# Reading a minibinder's interface with Glutaredoxin-3

An isoleucine sits on a surface helix of Glutaredoxin-3 from Clostridia, a greasy side chain surrounded by two lysines and an arginine. That mix of oil and positive charge, together with the loop that follows it, was the site for a 77-residue helical minibinder.

Target sequence: MKKIEMYTSDTCPNCTKLKEYLNQNNIEYIEYNISKSSEHKRNLIKEGFLSVPVMKIDEDYVLGFDVPRIKQLLNI

Starting binder: SDEEPLPPYLDGYVAPPLTREDRRMALEEIRELMRENRDSEDLRRLAREARRALRRDDMARVIRKLRVALRRAEALA

Predicted structure:
Amino acid sequence: MKKIEMYTSDTCPNCTKLKEYLNQNNIEYIEYNISKSSEHKRNLIKEGFLSVPVMKIDEDYVLGFDVPRIKQLLNI
Amino acid sequence: SDEEPLPPYLDGYVAPPLTREDRRMALEEIRELMRENRDSEDLRRLAREARRALRRDDMARVIRKLRVALRRAEALA
């Protein structure tokens, strides 16, 4: 099973849509909400991003709300 | 130079224009670096450089400077 992580924030409509998509497909993930943790915000920046959502699926990244790329990486 | 290239998986990444929220987040990180690392000339210089890059809308440089600064700040903690 691939490890799925997602960086989100409290004021992020695309994050809400992405969570809804994953939940509808019974896909589990680890959420890092940068509004709730300065450490998560700093980790996002160290990964090279200043925007959310960002998904990490094993070693691959998905920027924004990109369902086609998610389907490809998860074989669904 | 203290600039670090973006990670290989971001090579060729074309950042979308910064939103007001993205700029505010970058600026707050710059301010937090200054507050938390007052005794570090290196971190103060990196923070000033990141702020200068932000004023010029040079997003790639903002990210590079902040990544270096955050990693160095962690090494000092």

Every structure and every effect on binding described here came from computation, and none was measured in an experiment.

In the starting model, that isoleucine, the target's Ile45, met Glu29 from the binder's second helix and Leu66, Arg67 and Leu70 from its fourth. Binder glutamates formed salt bridges with the target's Lys41 and Lys46. The target loop holding Gly48, Phe49 and Leu50 lay against mostly nonpolar binder side chains, and the binder's first helix reached across to the target's Tyr61 and Leu63.

Each candidate was made from the running best, initially this starting design, and compared with it.

## Around the three contacting helices

When Glu28 to Asp was put into the binder, predicted affinity for the target held. Both side chains only grazed the target's Lys41, so shortening the acid had little to disturb. The mutation was not kept.

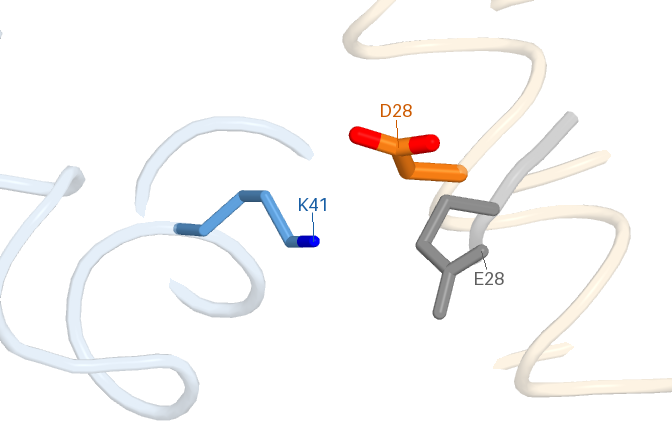
Binder Glu28 to Asp beside target Lys41, with the old side chain in gray, the new one in orange and the target residue in blue. Each close-up shows one of several predicted models, with close polar atoms joined by dashes; the text counts only contacts that most of the models share.

For predicted binding, the pair Tyr9 to Arg and Leu33 to Phe was inconsequential. The binder's Tyr9 had hydrogen-bonded to the target's Glu47, including its backbone, and rested against Phe49 and Tyr61. Arginine kept only the Tyr61 contact, while position 33 had no lasting contact in either form. The binder's Met59 also left target Leu50, but new contacts may have compensated: binder Tyr13 reached target Val62 and Asp66, and binder Pro16 met target Leu63. Neither mutation was carried forward.

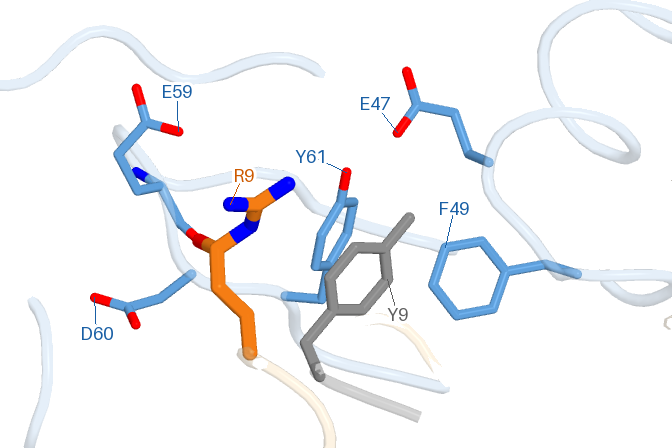
Binder Tyr9 to Arg, with target Glu47, Phe49 and Tyr61 among the residues drawn.

Applied to the running best, Leu70 to Glu disfavored modelled binding. The leucine had nestled against the target's Arg42, Ile45 and Lys46, and the mutant could not be placed reliably. An acid between two basic residues can look attractive, but lysine and arginine have long hydrocarbon stems. Together with Ile45, those stems probably made a surface better suited to leucine, which stayed.

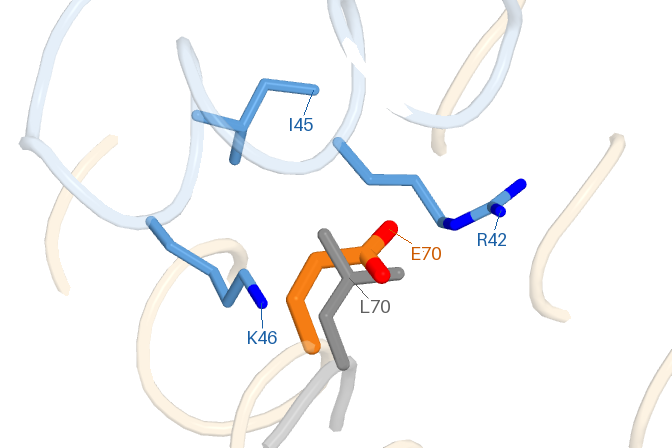
Binder Leu70 to Glu among target Arg42, Ile45 and Lys46.

## The binder's loop and second helix

Putting Pro16 to Met into the binder made predicted affinity fall sharply. This loop proline had no stable contact with the target, and the mutant had no dependable bound structure, so contacts did not explain the loss. Proline restricts the backbone and may have helped to position the first helix. It was retained.

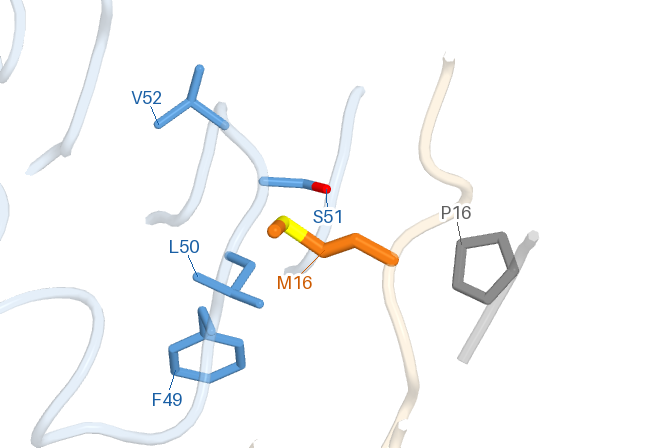
Binder Pro16 to Met, overlaid on the earlier design's pose, near target Phe49, Leu50, Ser51 and Val52.

For computed binding, Met25 to Ile made little difference. Methionine had touched the target's Lys41 and Leu50, whereas isoleucine touched Lys41 and Ile34, and the binder's Glu32 gained a salt bridge to target Arg42. One nonpolar contact seems to have replaced another, and the running best stood.

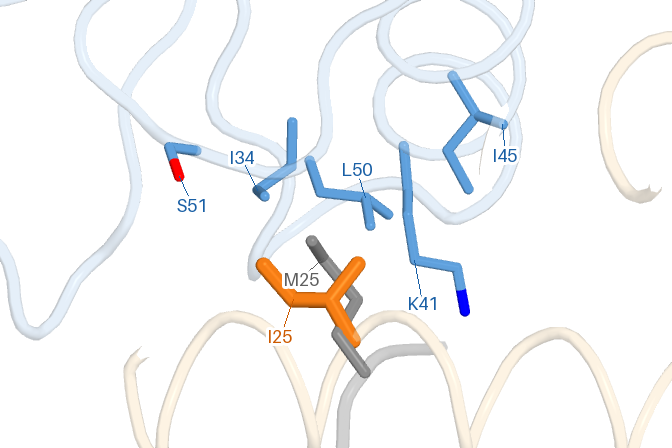
Binder Met25 to Ile, with target Ile34, Lys41, Ile45, Leu50 and Ser51.

## Opposite the target's Lys41 and Ile45

Applied together, Glu29 to Leu and Glu74 to Phe strongly disfavored predicted binding. The binder's Glu29 had paired with target Lys41 while leaning on Ile45, and its Glu74 had paired with target Lys46. Neither replacement could form a salt bridge, and no trustworthy complex emerged. The candidate was dropped without revealing how much each mutation had cost.

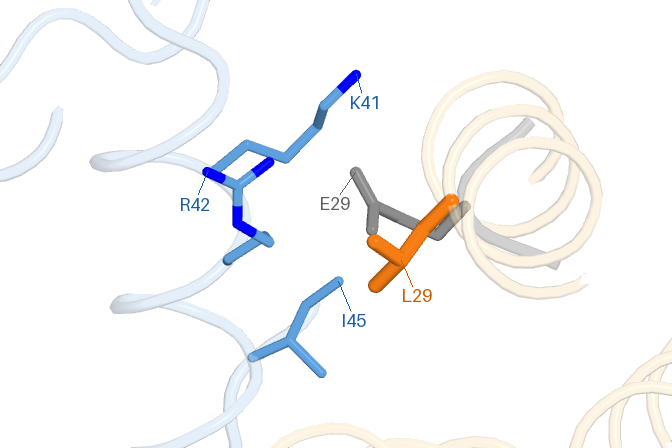
Binder Glu29 to Leu facing target Lys41, Arg42 and Ile45.

When Glu29 to Arg went in alone, predicted affinity fell steeply. The model found no convincing way to seat this binder. A long, positive side chain had replaced the acidic partner of the target's Lys41, with target Arg42 also nearby, so repulsion and crowding were both plausible causes. This mutation was also discarded.

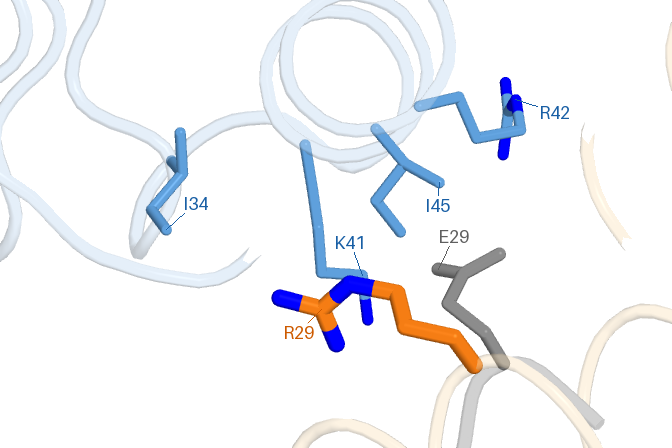
Binder Glu29 to Arg, overlaid on the earlier design's pose, with target Ile34, Lys41, Arg42 and Ile45.

For modelled binding, Glu29 to Trp was harmful. Tryptophan lay against the target's Lys41 and Ile45, but the salt bridge was gone, and the binder's Met25 lost its contacts with target Lys41 and Leu50. The bulky ring may have made room for itself at the expense of its neighbor one helical turn away. The starting design remained the running best.

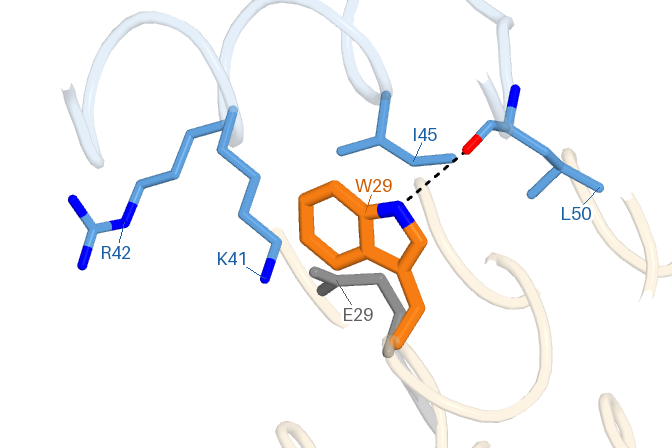
Binder Glu29 to Trp, with the old binder overlaid on the new pose, near target Lys41, Arg42, Ile45 and Leu50.

## Along the target's helix and Leu50 loop

Applied to the running best, Asp22 to Glu favored predicted binding. Aspartate had only brushed the target's Leu50 and Ser51, while glutamate settled against both. Its extra methylene probably supplied the reach without altering the charge. The binder's Met25 also gained a contact with target Leu44, although binder Tyr13 and Met59 lost theirs with target Leu63 and Leu50, respectively. This candidate became the running best.

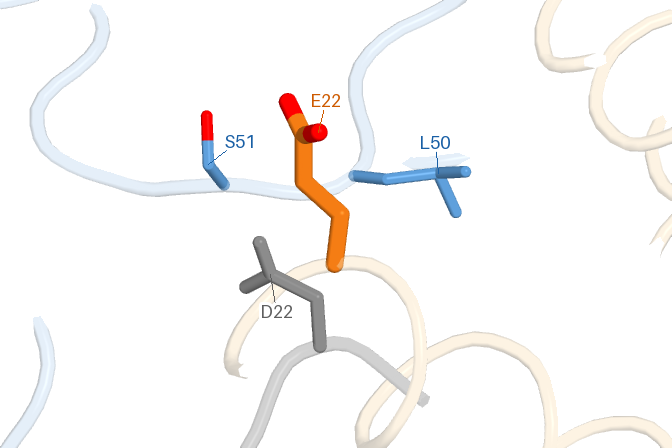
Binder Asp22 to Glu beside target Leu50 and Ser51.

With Leu10 to Gly and Arg67 to Glu put into that design, computed affinity dropped a long way. The leucine had covered the target's Gly48, and the arginine had lain along target Lys46 and hydrogen-bonded to its backbone. Glycine removes a side chain and tends to loosen helices, while glutamate cannot donate a hydrogen bond as arginine does. Either could have mattered, but the mutant gave no reliable structure to inspect. Both were left behind.

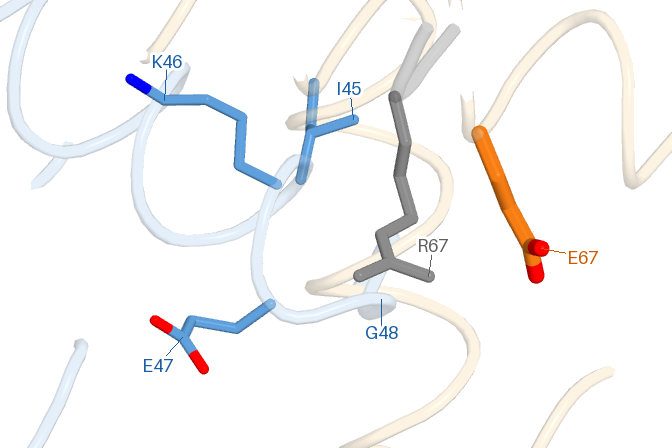
Binder Arg67 to Glu, overlaid on the earlier design's pose, with target Ile45, Lys46, Glu47 and Gly48.

For predicted binding, combining Glu28 to Leu with Leu70 to Glu was very harmful. The binder's Glu28 had scarcely met target Lys41, whereas its Leu70 had covered target Arg42, Ile45 and Lys46. The mutant's placement was uncertain. Glutamate at position 70 had already hurt the starting design and likely contributed again, but the larger loss could not be assigned cleanly to position 28 because the background had changed. Neither mutation was kept.

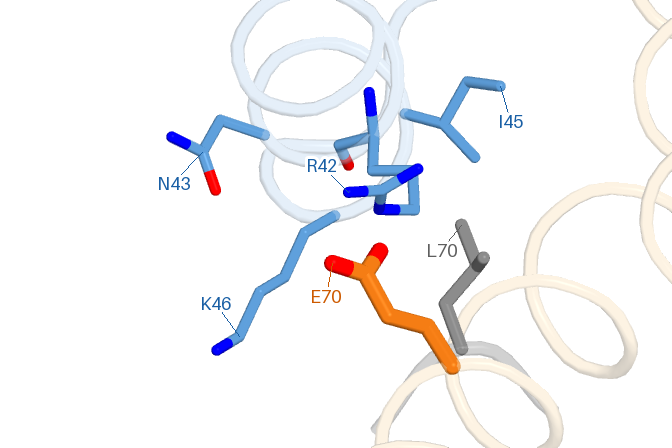
Binder Leu70 to Glu, with target Arg42, Asn43, Ile45 and Lys46.

Applied to the running best, Glu29 to Gln was neutral for modelled binding. Glutamine gave up the salt bridge to target Lys41 but stayed against Ile45. Elsewhere, binder Tyr9 gained a hydrogen bond to the backbone of target Gly48 as binder Leu10 left that residue. Binder Glu21 replaced Glu22 against target Ser51, and binder Glu32 paired with target Arg42. The mutation was not adopted here, but it suggested that size and polarity mattered more at position 29 than negative charge.

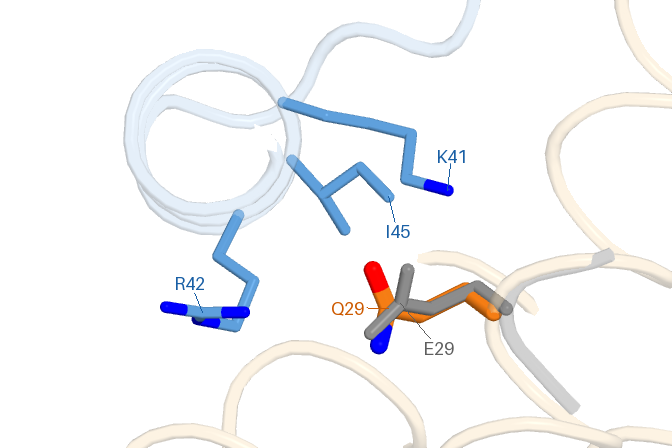
Binder Glu29 to Gln facing target Lys41, Arg42 and Ile45.

## Around the target's Gly48, Phe49 and Leu50

When Val14 to Ala was put into the binder, predicted affinity rose. Neither residue made a persistent target contact, so the effect was presumably indirect. The binder's Pro7 came against target Gly48 and Phe49, and its Tyr9 switched a backbone hydrogen bond from target Glu47 to Gly48. Tyr9 also left target Tyr61, and binder Leu10 left Gly48. Alanine suits helices better than branched valine, which may have helped the first helix settle. Ala14 joined Glu22 in the running best.

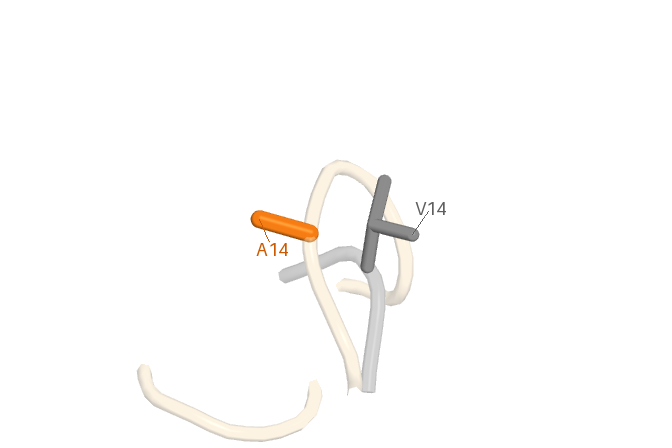
Binder Val14 to Ala, with no target residue close enough to be drawn.

For computed binding, the pair Glu29 to Gln and Met59 to Lys was beneficial. Glutamine again kept target Ile45 and lost the bridge to Lys41. Methionine, which in the running best was back against target Leu50, gave way to a lysine with no lasting target contact. The first helix's contacts reverted too: binder Tyr9 returned to the target's Glu47 backbone and Tyr61, binder Leu10 regained target Gly48, and binder Pro7 withdrew.

The contacts lost at the mutated positions did not explain the gain. Glutamine's earlier neutrality might point toward Lys59, but that test preceded Ala14, and lysine was never tried alone. The credit belonged to the pair, and both were carried forward.

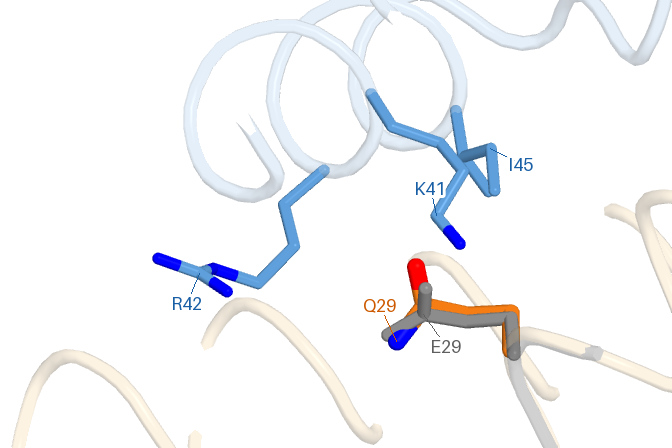
Binder Glu29 to Gln, with target Lys41, Arg42 and Ile45.

## The charged rim

Applied to the running best, Arg71 to Glu was neutral for predicted binding. Both side chains only skimmed the target's Lys46, perhaps too loosely for even a charge reversal to register. Arginine stayed.

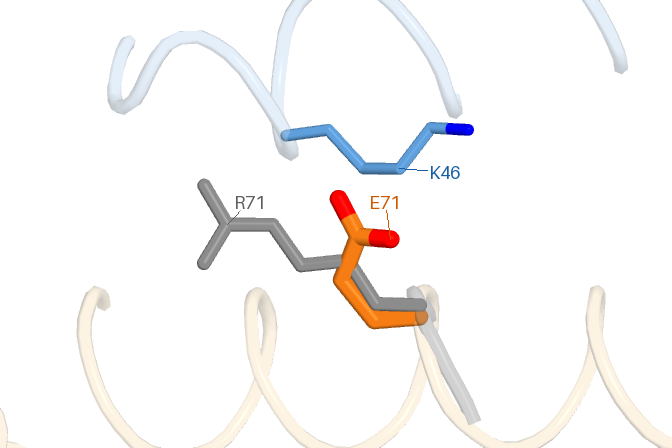
Binder Arg71 to Glu near target Lys46.

When Glu74 to Ala went into the binder, modelled affinity held. A salt bridge with the target's Lys46 dwindled to a glancing contact, while binder Arg67 gained target Gly48 and binder Ala26 lost target Leu50. Exposed salt bridges often contribute little because water competes for both partners. By inference, the earlier loss with Leu29 and Phe74 involved more than removing this bridge. Alanine was not adopted.

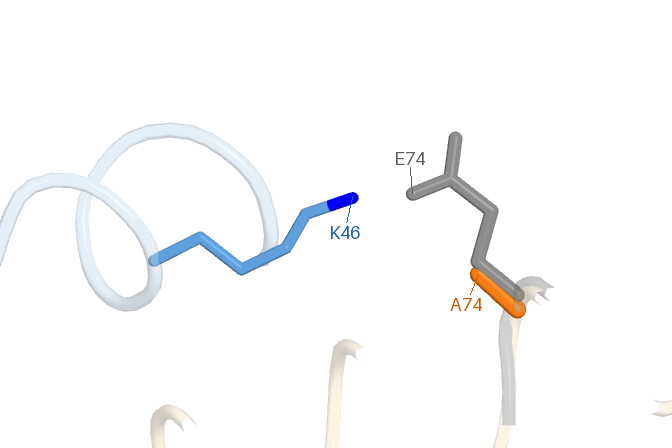
Binder Glu74 to Ala beside target Lys46.

For predicted binding, Glu32 to Val was inconsequential. Glutamate had bridged to the target's Lys41 and Arg42, and valine kept no regular contact with either. These charge pairs also appeared dispensable, and the running best was unchanged.

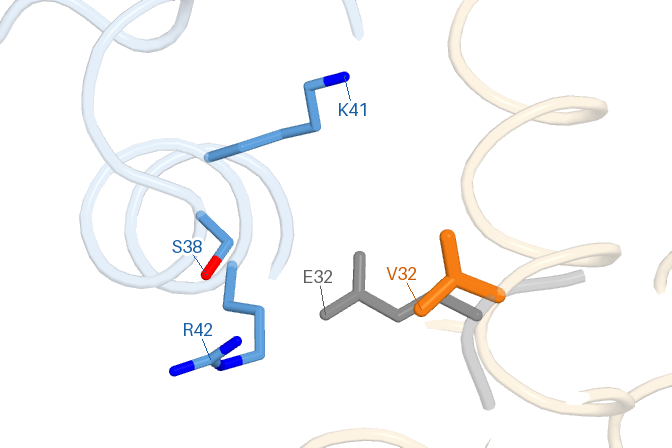
Binder Glu32 to Val, with target Ser38, Lys41 and Arg42.

## The interface as a whole

The best design overall carried Val14 to Ala, Asp22 to Glu, Glu29 to Gln and Met59 to Lys. Its predicted binding was far better than that of the starting design, and its interface was modelled with confidence.

Final binder: SDEEPLPPYLDGYAAPPLTREERRMALEQIRELMRENRDSEDLRRLAREARRALRRDDKARVIRKLRVALRRAEALA

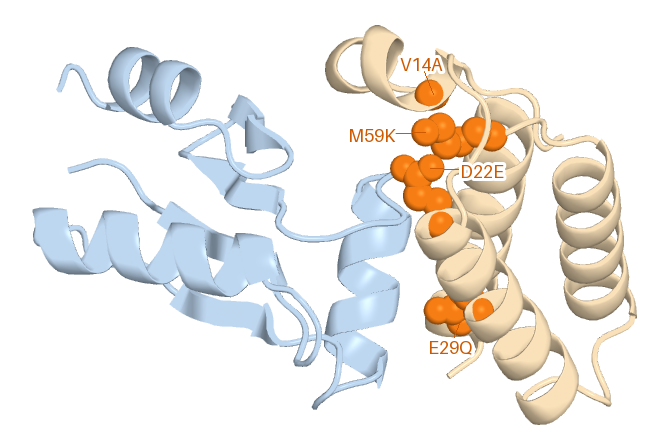
The whole final complex, with the target in pale blue, the binder in pale orange and the side chains that differ from the start as orange spheres.

The predictions favored a binder that covered the target's Ile45 and Gly48 to Leu50 loop with mostly nonpolar side chains. Binder Met25, Leu66 and Leu70 surrounded Ile45, while Leu10, Ala26 and Ile63 lined the loop. Binder Tyr9, Tyr13 and Arg67 combined packing with hydrogen bonds to the target's backbone, although none of those three was tested alone.

Among the binder positions mutated, the models preferred leucine at 70, proline at 16, the longer acid at 22 and a small, helix-friendly residue at 14. Position 29 suited a medium-sized polar side chain, with glutamine doing best in company with Lys59, and position 25 accepted either methionine or isoleucine. The salt bridges from positions 32 and 74 could each be spared. The predictions argued against arginine or tryptophan at 29, methionine at 16, and the pairs Leu29 with Phe74 and Gly10 with Glu67. They also disfavored an acid at 70, however inviting the target's nearby positive charges looked.